Designing an antibody Fv against a bacterial transposase

The surface this antibody covers on its target, a bacterial transposase, consists mostly of loops, with a few strand positions alongside. It is rich in arginine and lysine, with some acidic and small nonpolar residues among them.

Target sequence: MIASGVVVYVSCQPVDFRKGAASLMALVRDGGLDPFNGALYVFRSKRADRIRIVWWDGSGVCLYSKTLEDQGFCWPGISTARIRLDHSQLMALLAGMDWKKIRPAKVRRPLLTG

Starting design: VH: QVQLQESGPGLVKPSETLSLTCTVSGGSVSSRRYSWGWIRQPPGKGLEWIGSIYNTGSTSYNPSLKSRVTISVDTSKNQFSLKMNSMTAADTAVYYCARSREVKIDDDYDGYYEPFDYWGQGTLVTVSS VL: QSALTQPPSVSGAPGQRVAISCTGSSALIGEHNLVHWYQQLPRTAPKLLIYGSKYRPSGVPDRFSGSQSGTSASLVITGLQPEDEADYFCQSDDSDTIQPVFGTGTKVTVL

The two are predicted to dock like this:
Amino acid sequence: MIASGVVVYVSCQPVDFRKGAASLMALVRDGGLDPFNGALYVFRSKRADRIRIVWWDGSGVCLYSKTLEDQGFCWPGISTARIRLDHSQLMALLAGMDWKKIRPAKVRRPLLTG
Amino acid sequence: QVQLQESGPGLVKPSETLSLTCTVSGGSVSSRRYSWGWIRQPPGKGLEWIGSIYNTGSTSYNPSLKSRVTISVDTSKNQFSLKMNSMTAADTAVYYCARSREVKIDDDYDGYYEPFDYWGQGTLVTVSS
Amino acid sequence: QSALTQPPSVSGAPGQRVAISCTGSSALIGEHNLVHWYQQLPRTAPKLLIYGSKYRPSGVPDRFSGSQSGTSASLVITGLQPEDEADYFCQSDDSDTIQPVFGTGTKVTVL
Repeated sequence: MIASGVVVYVSCQPVDFRKGAASLMALVRDGGLDPFNGALYVFRSKRADRIRIVWWDGSGVCLYSKTLEDQGFCWPGISTARIRLDHSQLMALLAGMDWKKIRPAKVRRPLLTG
Repeated sequence: QVQLQESGPGLVKPSETLSLTCTVSGGSVSSRRYSWGWIRQPPGKGLEWIGSIYNTGSTSYNPSLKSRVTISVDTSKNQFSLKMNSMTAADTAVYYCARSREVKIDDDYDGYYEPFDYWGQGTLVTVSS
Repeated sequence: QSALTQPPSVSGAPGQRVAISCTGSSALIGEHNLVHWYQQLPRTAPKLLIYGSKYRPSGVPDRFSGSQSGTSASLVITGLQPEDEADYFCQSDDSDTIQPVFGTGTKVTVL
């Protein structure tokens, strides 16, 4: 579902999850970013055990939703900031791991000749 | 059944720190989908939320009180606590501990609500010299 | 901050119907921001009476009911009884600050 190589923005301020994906997309727009540029916009709940990701996939607004059963996610400190993650950091965050310890490997792209 | 009981001093001198503890019985402070809150009520007045602590260890505080409030949990004693620094006469109130239970109402949304479903009996704290 | 406003008092005779309003901004009451109600009998702690604007916890008599429309919620007591004399508070979570906000409170007097 979540592709590598896309831009990931994490909002460091908890948001009200009782509203649907359209309200989260509005928060992206009101924060001065383009909700339709294909980036993944990541939000946290106040309890820290819930995550929502919204993005435009070219045909619609998509919502990803996850709740951790036994722990909270390892969020950045609460602030008004928005931070960027790479794909490996996002996968670690989604797994409830400390994403700051994850460094993506540099992988040389395979060449195919014909 | 879950029961909550506040304990701590009933009299605090101005500028000192209030320390209250809520003992939980019939349930665990570590239980999923619950949070634990402190609410106060000045005599003859309404209810004011002070802050809450969630099972994840995350805390939330009333901004007007945040600079002087700390809420913590002690799982070994099945208790959660309130510390409030720099007490003044305006802080005289009945202090309640309460449990908030997560409930889902709207199936089409992740609409979880957290009403305060159990309350302690309350303890009067008077701030006086 | 936003406030949930209730009438300071309402009264009724035994057997009558009384209604308590709770009004606020769209950040406090709305389609996705439901209201809880608490009963506080004299010298006791509040007790959850209604949650999610209309649901009764187990043990709450069916003469208590709640509803919500727009930015307003209402608690209705039918068949008013002397033991219903209490303070009643509404509560919601502010959708901007994600904090519990209690209403100003309503004293119900049974005549």

All structures and binding effects here are computed, not measured, and may be mistaken. Binder residues are marked VH or VL and numbered sequentially along each chain, while unmarked residues belong to the target. Each variant is built on and compared with the working design, the best so far.

Problem: What is the expected effect on binding of VH S58->T with VH Y113->R?

Solution: Binding is likely far weaker, and the starting design stays. VH S58 hydrogen-bonds to the K46 backbone and VH Y113 rests against R18, but the variant cannot be placed reliably on the target. Repulsion between the new arginine and R18 is plausible, though neither replacement is isolated.

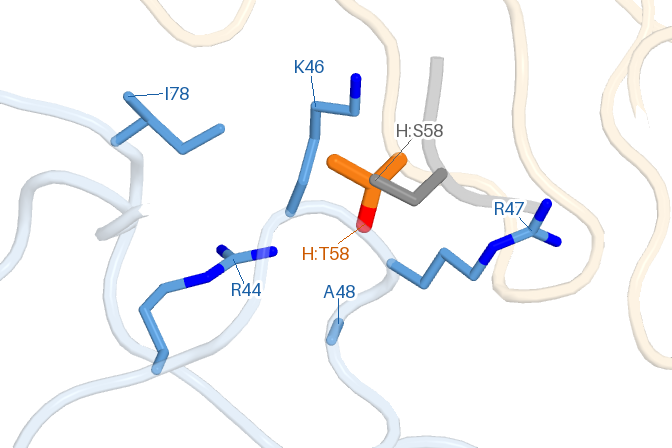
VH S58->T, with the old side chain gray, the new one orange, and target residues including R44, K46 and R47 blue. Here and below, any dashes link polar atoms that lie close in one sampled model; some don't hold up in repeat predictions, and the text doesn't count them.

Problem: Does VH R33->Q reduce affinity for the target?

Solution: No, predicted affinity seems steady, and the replacement is not kept. The arginine sits near the like charge of R50, whereas glutamine just grazes R47. Removing that possible repulsion brings no evident benefit.

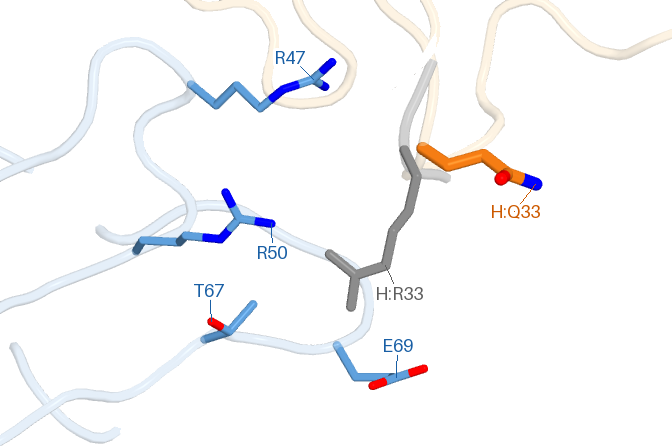
VH R33->Q beside target R47, R50, T67 and E69.

Problem: Does VH R32->S with VL D93->E weaken or strengthen binding?

Solution: Neither; modelled binding holds level, and the working design stands. In CDR-H1, serine gives up arginine's salt bridge, hydrogen bond and packing with E69. In CDR-L3, glutamate preserves the K46 salt bridge and the backbone hydrogen bond to R18. The E69 contacts may be dispensable, unless the two replacements offset each other.

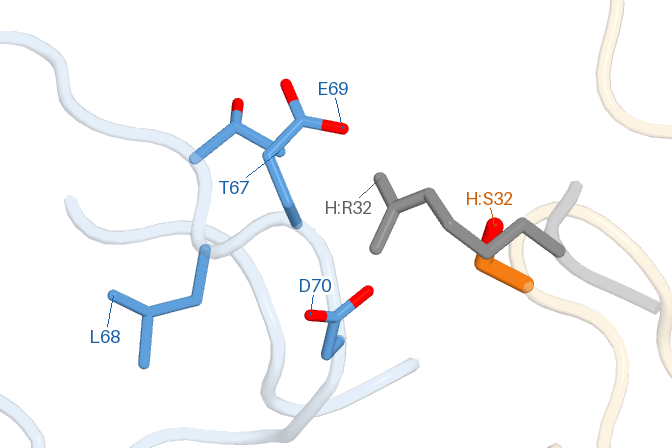
VH R32->S beside target T67, L68, E69 and D70.

Problem: How is VL N33->E expected to compare with the working design?

Solution: It is likely comparable and is set aside. This CDR-L1 position trades a hydrogen bond to R18 for a salt bridge with K19, but brings negative charge close to D16. The gain and the costs may cancel.

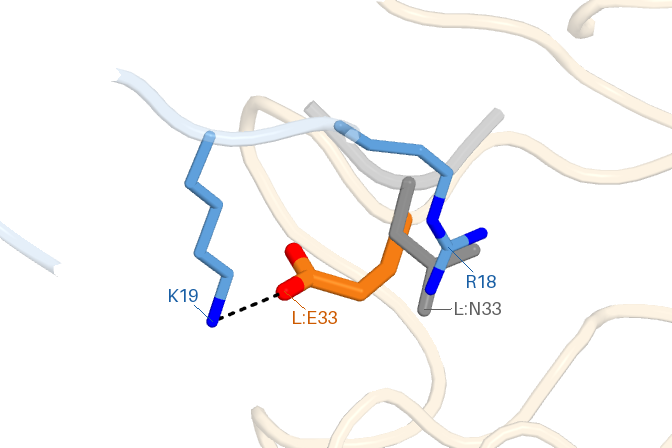
VL N33->E beside target R18 and K19.

Problem: Does VL I98->L lower affinity?

Solution: No, predicted affinity increases, and VL L98 enters the working design. Both isomers nestle against P14, V15, D16 and K46 from CDR-L3, so leucine, which branches farther from the backbone, may simply fit better. Elsewhere, VL N33 gains packing with R18, VH R32 switches its salt bridge from E69 to D49, and VH S58 loses its bond to K46.

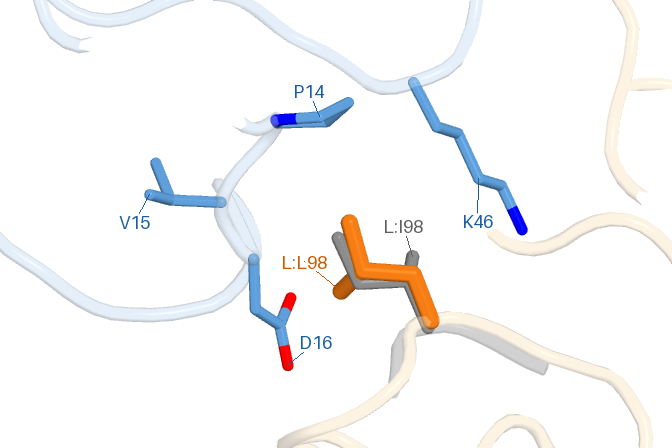
VL I98->L beside target P14, V15, D16 and K46.

Problem: Is binding weaker or stronger with VL S95->G?

Solution: It is predicted to be weaker, so serine stays. Both residues only brush D16, R18 and K19, which leaves the result unexplained by contacts. Glycine might make CDR-L3 too flexible.

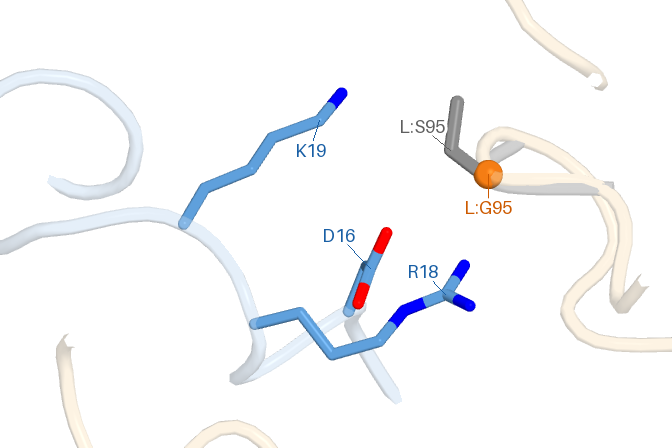
VL S95->G beside target D16, R18 and K19.

Problem: What outcome is expected from VH R32->Y with VH Y113->D?

Solution: Binding is likely impaired, and both are dropped. VH Y32 still lies against E69 but lacks arginine's D49 salt bridge and its hydrogen bonds to the L68 and E69 backbone. VH D113 exchanges packing for a salt bridge with R18, while VL N33 loses its hold on that residue. The new charge pair apparently cannot cover the combined losses.

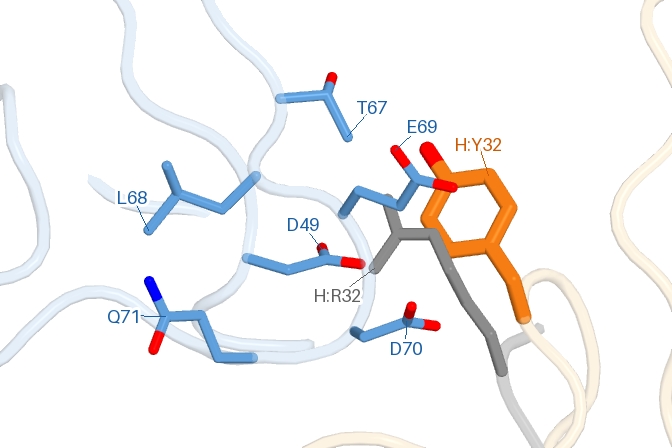
VH R32->Y among target residues including D49, L68 and E69.

Problem: Does VH D110->M with VL L98->R reduce affinity?

Solution: Yes, computed affinity falls sharply, and neither is kept. In the working design, VH D110 skims F17, R52 and S65, and VL L98 sits against P14, V15, D16 and K46. The variant yields no trustworthy bound structure. Arginine may suit the partly nonpolar patch beside K46 poorly, but losing the acid could also matter.

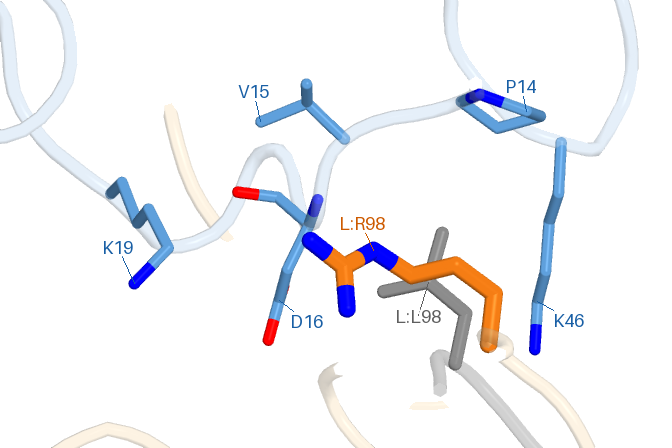
VL L98->R beside target P14, V15, D16, K19 and K46.

Problem: Do VH Y112->R and VH Y113->R together weaken or strengthen binding?

Solution: They greatly weaken predicted binding, so the tyrosines remain. These CDR-H3 rings lie against R50 and R18, respectively, and the variant's binding arrangement is too uncertain to describe. Aromatic rings pair well with arginine's flat charged group, so the replacements probably turn favorable packing into repulsion.

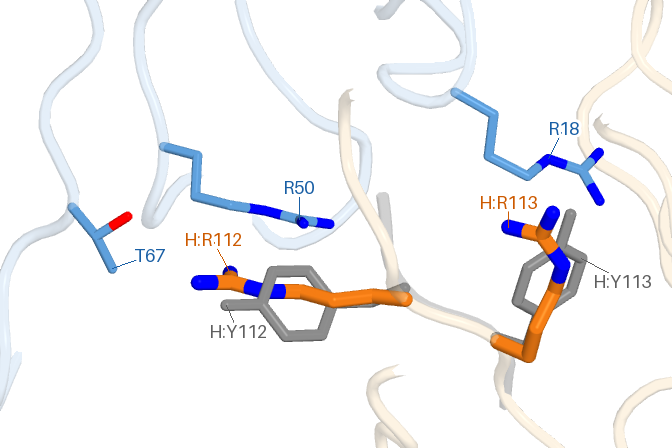
VH Y112->R and VH Y113->R beside target R18, R50 and T67.

Problem: With VL L98 in place, what is expected of VH R33->Q?

Solution: Binding is again likely comparable, and arginine stays. Either side chain makes only glancing contact with R47, suggesting that this position contributes little here.

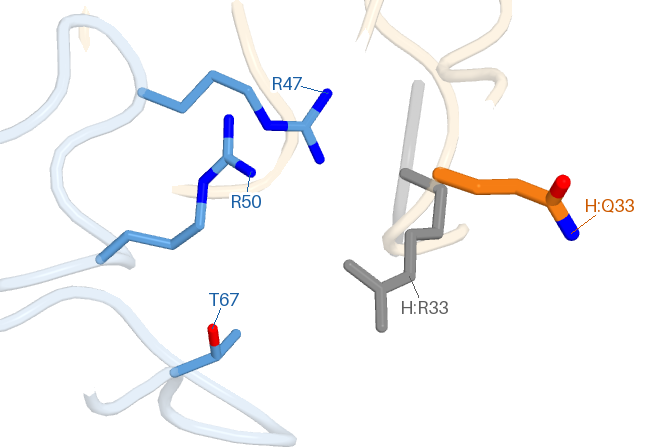
VH R33->Q beside target R47, R50 and T67.

Problem: Does VH T56->Y with VH Y113->W lower affinity?

Solution: Yes, modelled affinity decreases, and the pair is discarded. In CDR-H2, tyrosine hydrogen-bonds to the backbone of Q71 instead of R47, and its packing shifts from A48 toward D70 and Q71. Tryptophan keeps the contact with R18. VH N55 also switches from R47 to D49, so a loosened grip on R47 is one possible cause, though either larger side chain could be responsible.

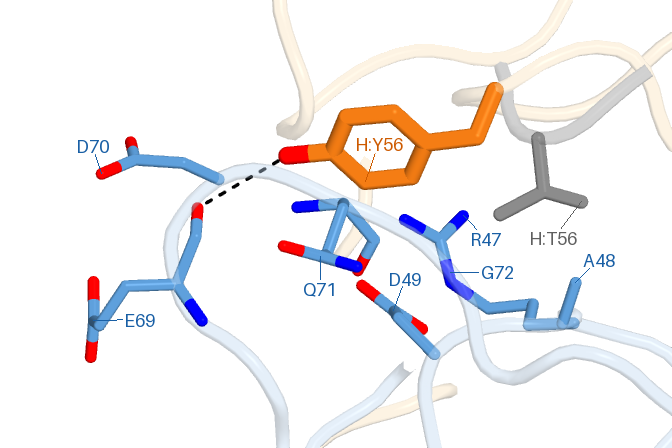
VH T56->Y among target residues including R47, D49, D70, Q71 and G72.

Problem: Does VL H32->E weaken or strengthen binding?

Solution: It weakens predicted binding, so histidine stays. Histidine lightly touches R18, while glutamate skirts R18, K19, G20 and S23 without forming a salt bridge. Farther away, VH D110 gains a backbone hydrogen bond to R52, but VH N55 loses its bond to R47 and VH T56 its packing with D49. The local contacts offer no clear explanation.

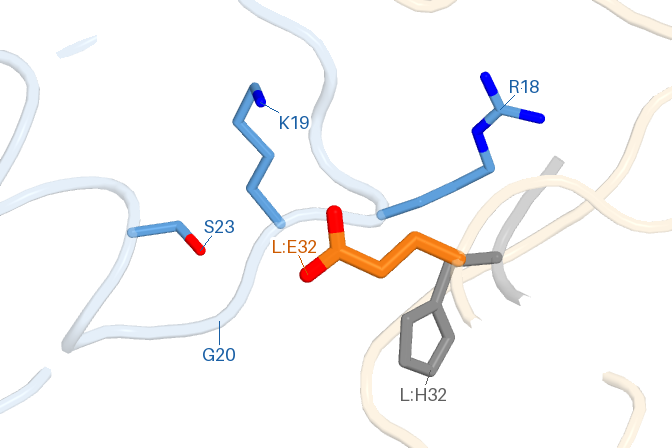
VL H32->E beside target R18, K19, G20 and S23.

Problem: How is VH Y113->N with VL L98->I expected to fare?

Solution: Binding is likely impaired, and the working design is unchanged. Asparagine hydrogen-bonds to R18 in place of ring packing, and VL N33 loses its own bond to R18. Isoleucine retains V15, D16 and K46 but lets go of P14. Because this also undoes an earlier gain, asparagine cannot be singled out.

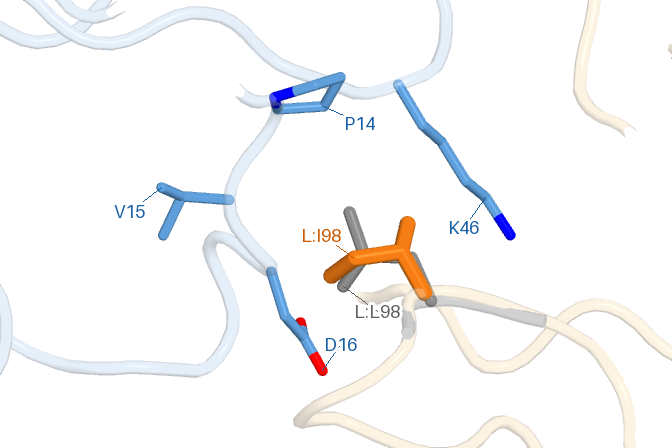
VL L98->I beside target P14, V15, D16 and K46.

Problem: Does VH S58->P with VH G111->A reduce affinity?

Solution: No, predicted affinity rises, and both join the working design. Proline surrenders serine's current hydrogen bond to R44 and only grazes R44, K46, R47 and A48. Alanine's methyl group settles against R18, which glycine hardly reaches. VH E102 gains packing with R47, VH R33 forms a salt bridge with D49, and the VH R32 bridge returns to E69. Added packing and stiffer loops may both help, but the credit cannot be divided.

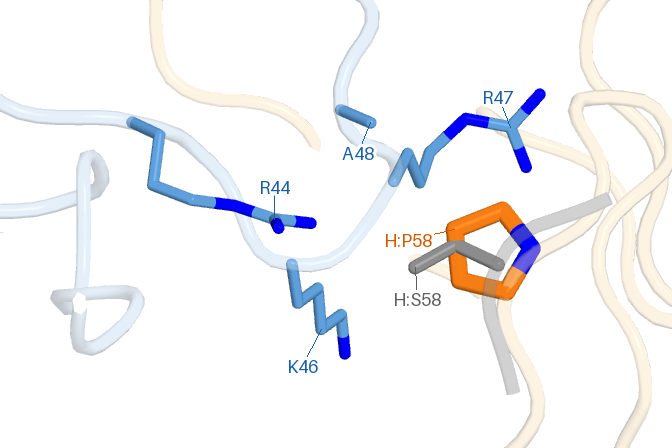
VH S58->P beside target R44, K46, R47 and A48.

Problem: Is binding weaker or stronger with VH Y34->T and VL N33->E?

Solution: It is predicted to be stronger, and both are carried forward. Threonine preserves tyrosine's backbone hydrogen bond to R47. Glutamate again swaps the R18 hydrogen bond for a K19 salt bridge near D16. Meanwhile, VH P58 gains packing with R47 and A48, and VH T56 with Q71. Glutamate alone makes little difference in the starting design, so the smaller threonine may let CDR-H2 settle closer, or glutamate may suit this newer background.

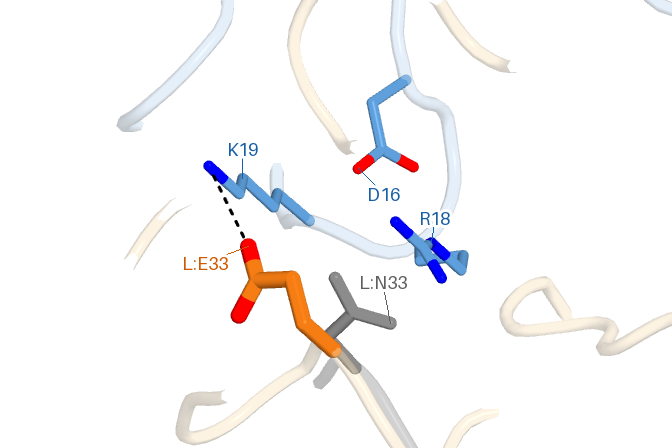
VL N33->E beside target D16, R18 and K19.

Problem: What is the expected binding outcome of VH R101->V?

Solution: It is likely comparable, and the replacement is not adopted. Neither residue at this CDR-H3 position keeps steady contact with the target, which may be why removing the positive charge changes little.

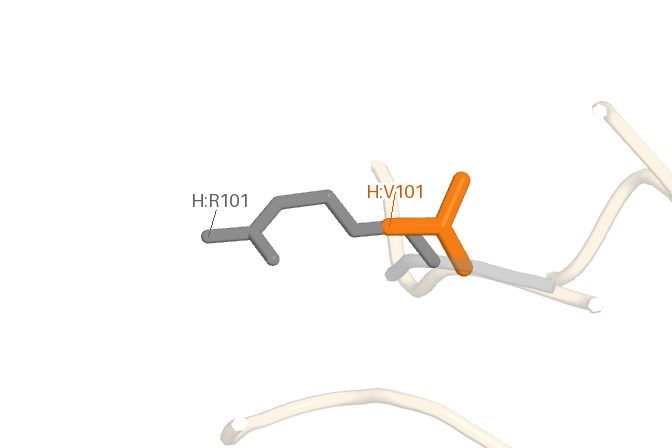
VH R101->V, with no target residue near enough to be drawn.

The best design overall carries VH Y34->T, VH S58->P, VH G111->A, VL N33->E and VL I98->L. It is predicted to bind far better than the start, with moderate confidence in its modelled interface.

Final design: VH: QVQLQESGPGLVKPSETLSLTCTVSGGSVSSRRTSWGWIRQPPGKGLEWIGSIYNTGPTSYNPSLKSRVTISVDTSKNQFSLKMNSMTAADTAVYYCARSREVKIDDDYDAYYEPFDYWGQGTLVTVSS VL: QSALTQPPSVSGAPGQRVAISCTGSSALIGEHELVHWYQQLPRTAPKLLIYGSKYRPSGVPDRFSGSQSGTSASLVITGLQPEDEADYFCQSDDSDTLQPVFGTGTKVTVL

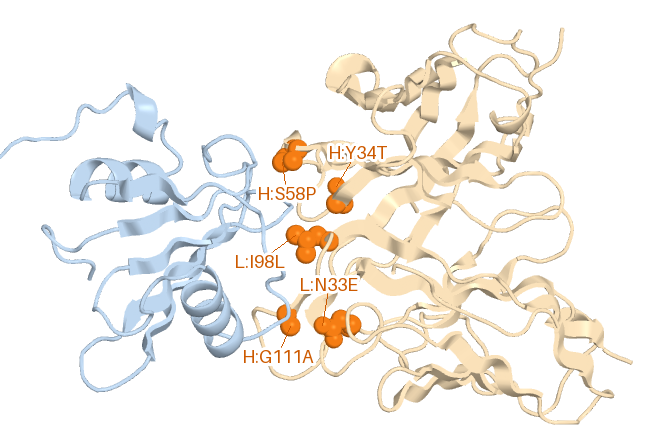
The final complex, with the target pale blue, the binder pale orange, and side chains that differ from the start as orange spheres.

The predictions favor a binder that both packs against this target's basic side chains and pairs with their charges. Acids supply the pairing: VH E102 with R47 and R50, VH D110 with R52, VH E114 and VL D93 with K46, and VL E33 with K19. Tyrosines supply much of the packing: VH Y54 against K46 and R47, VH Y112 against R50, and VH Y113 against R18. VH T34, VH N55 and VH T56 hold R47 through hydrogen bonds. Several of these positions are never varied, so their importance is inferred from contacts alone.

The clearest single preference is for VL L98 over isoleucine at the P14 and V15 patch. VH P58 with VH A111, and VH T34 with VL E33, are favored as pairs, while VH R33 and VH R101 tolerate the uncharged replacements tried.

The predictions discourage new arginines at the packing positions, and every variant that replaces VH Y113 fares worse, although each carries a second replacement. They also disfavor VL S95->G and VL H32->E. Even on so basic a surface, adding an acid is not enough by itself to improve predicted binding.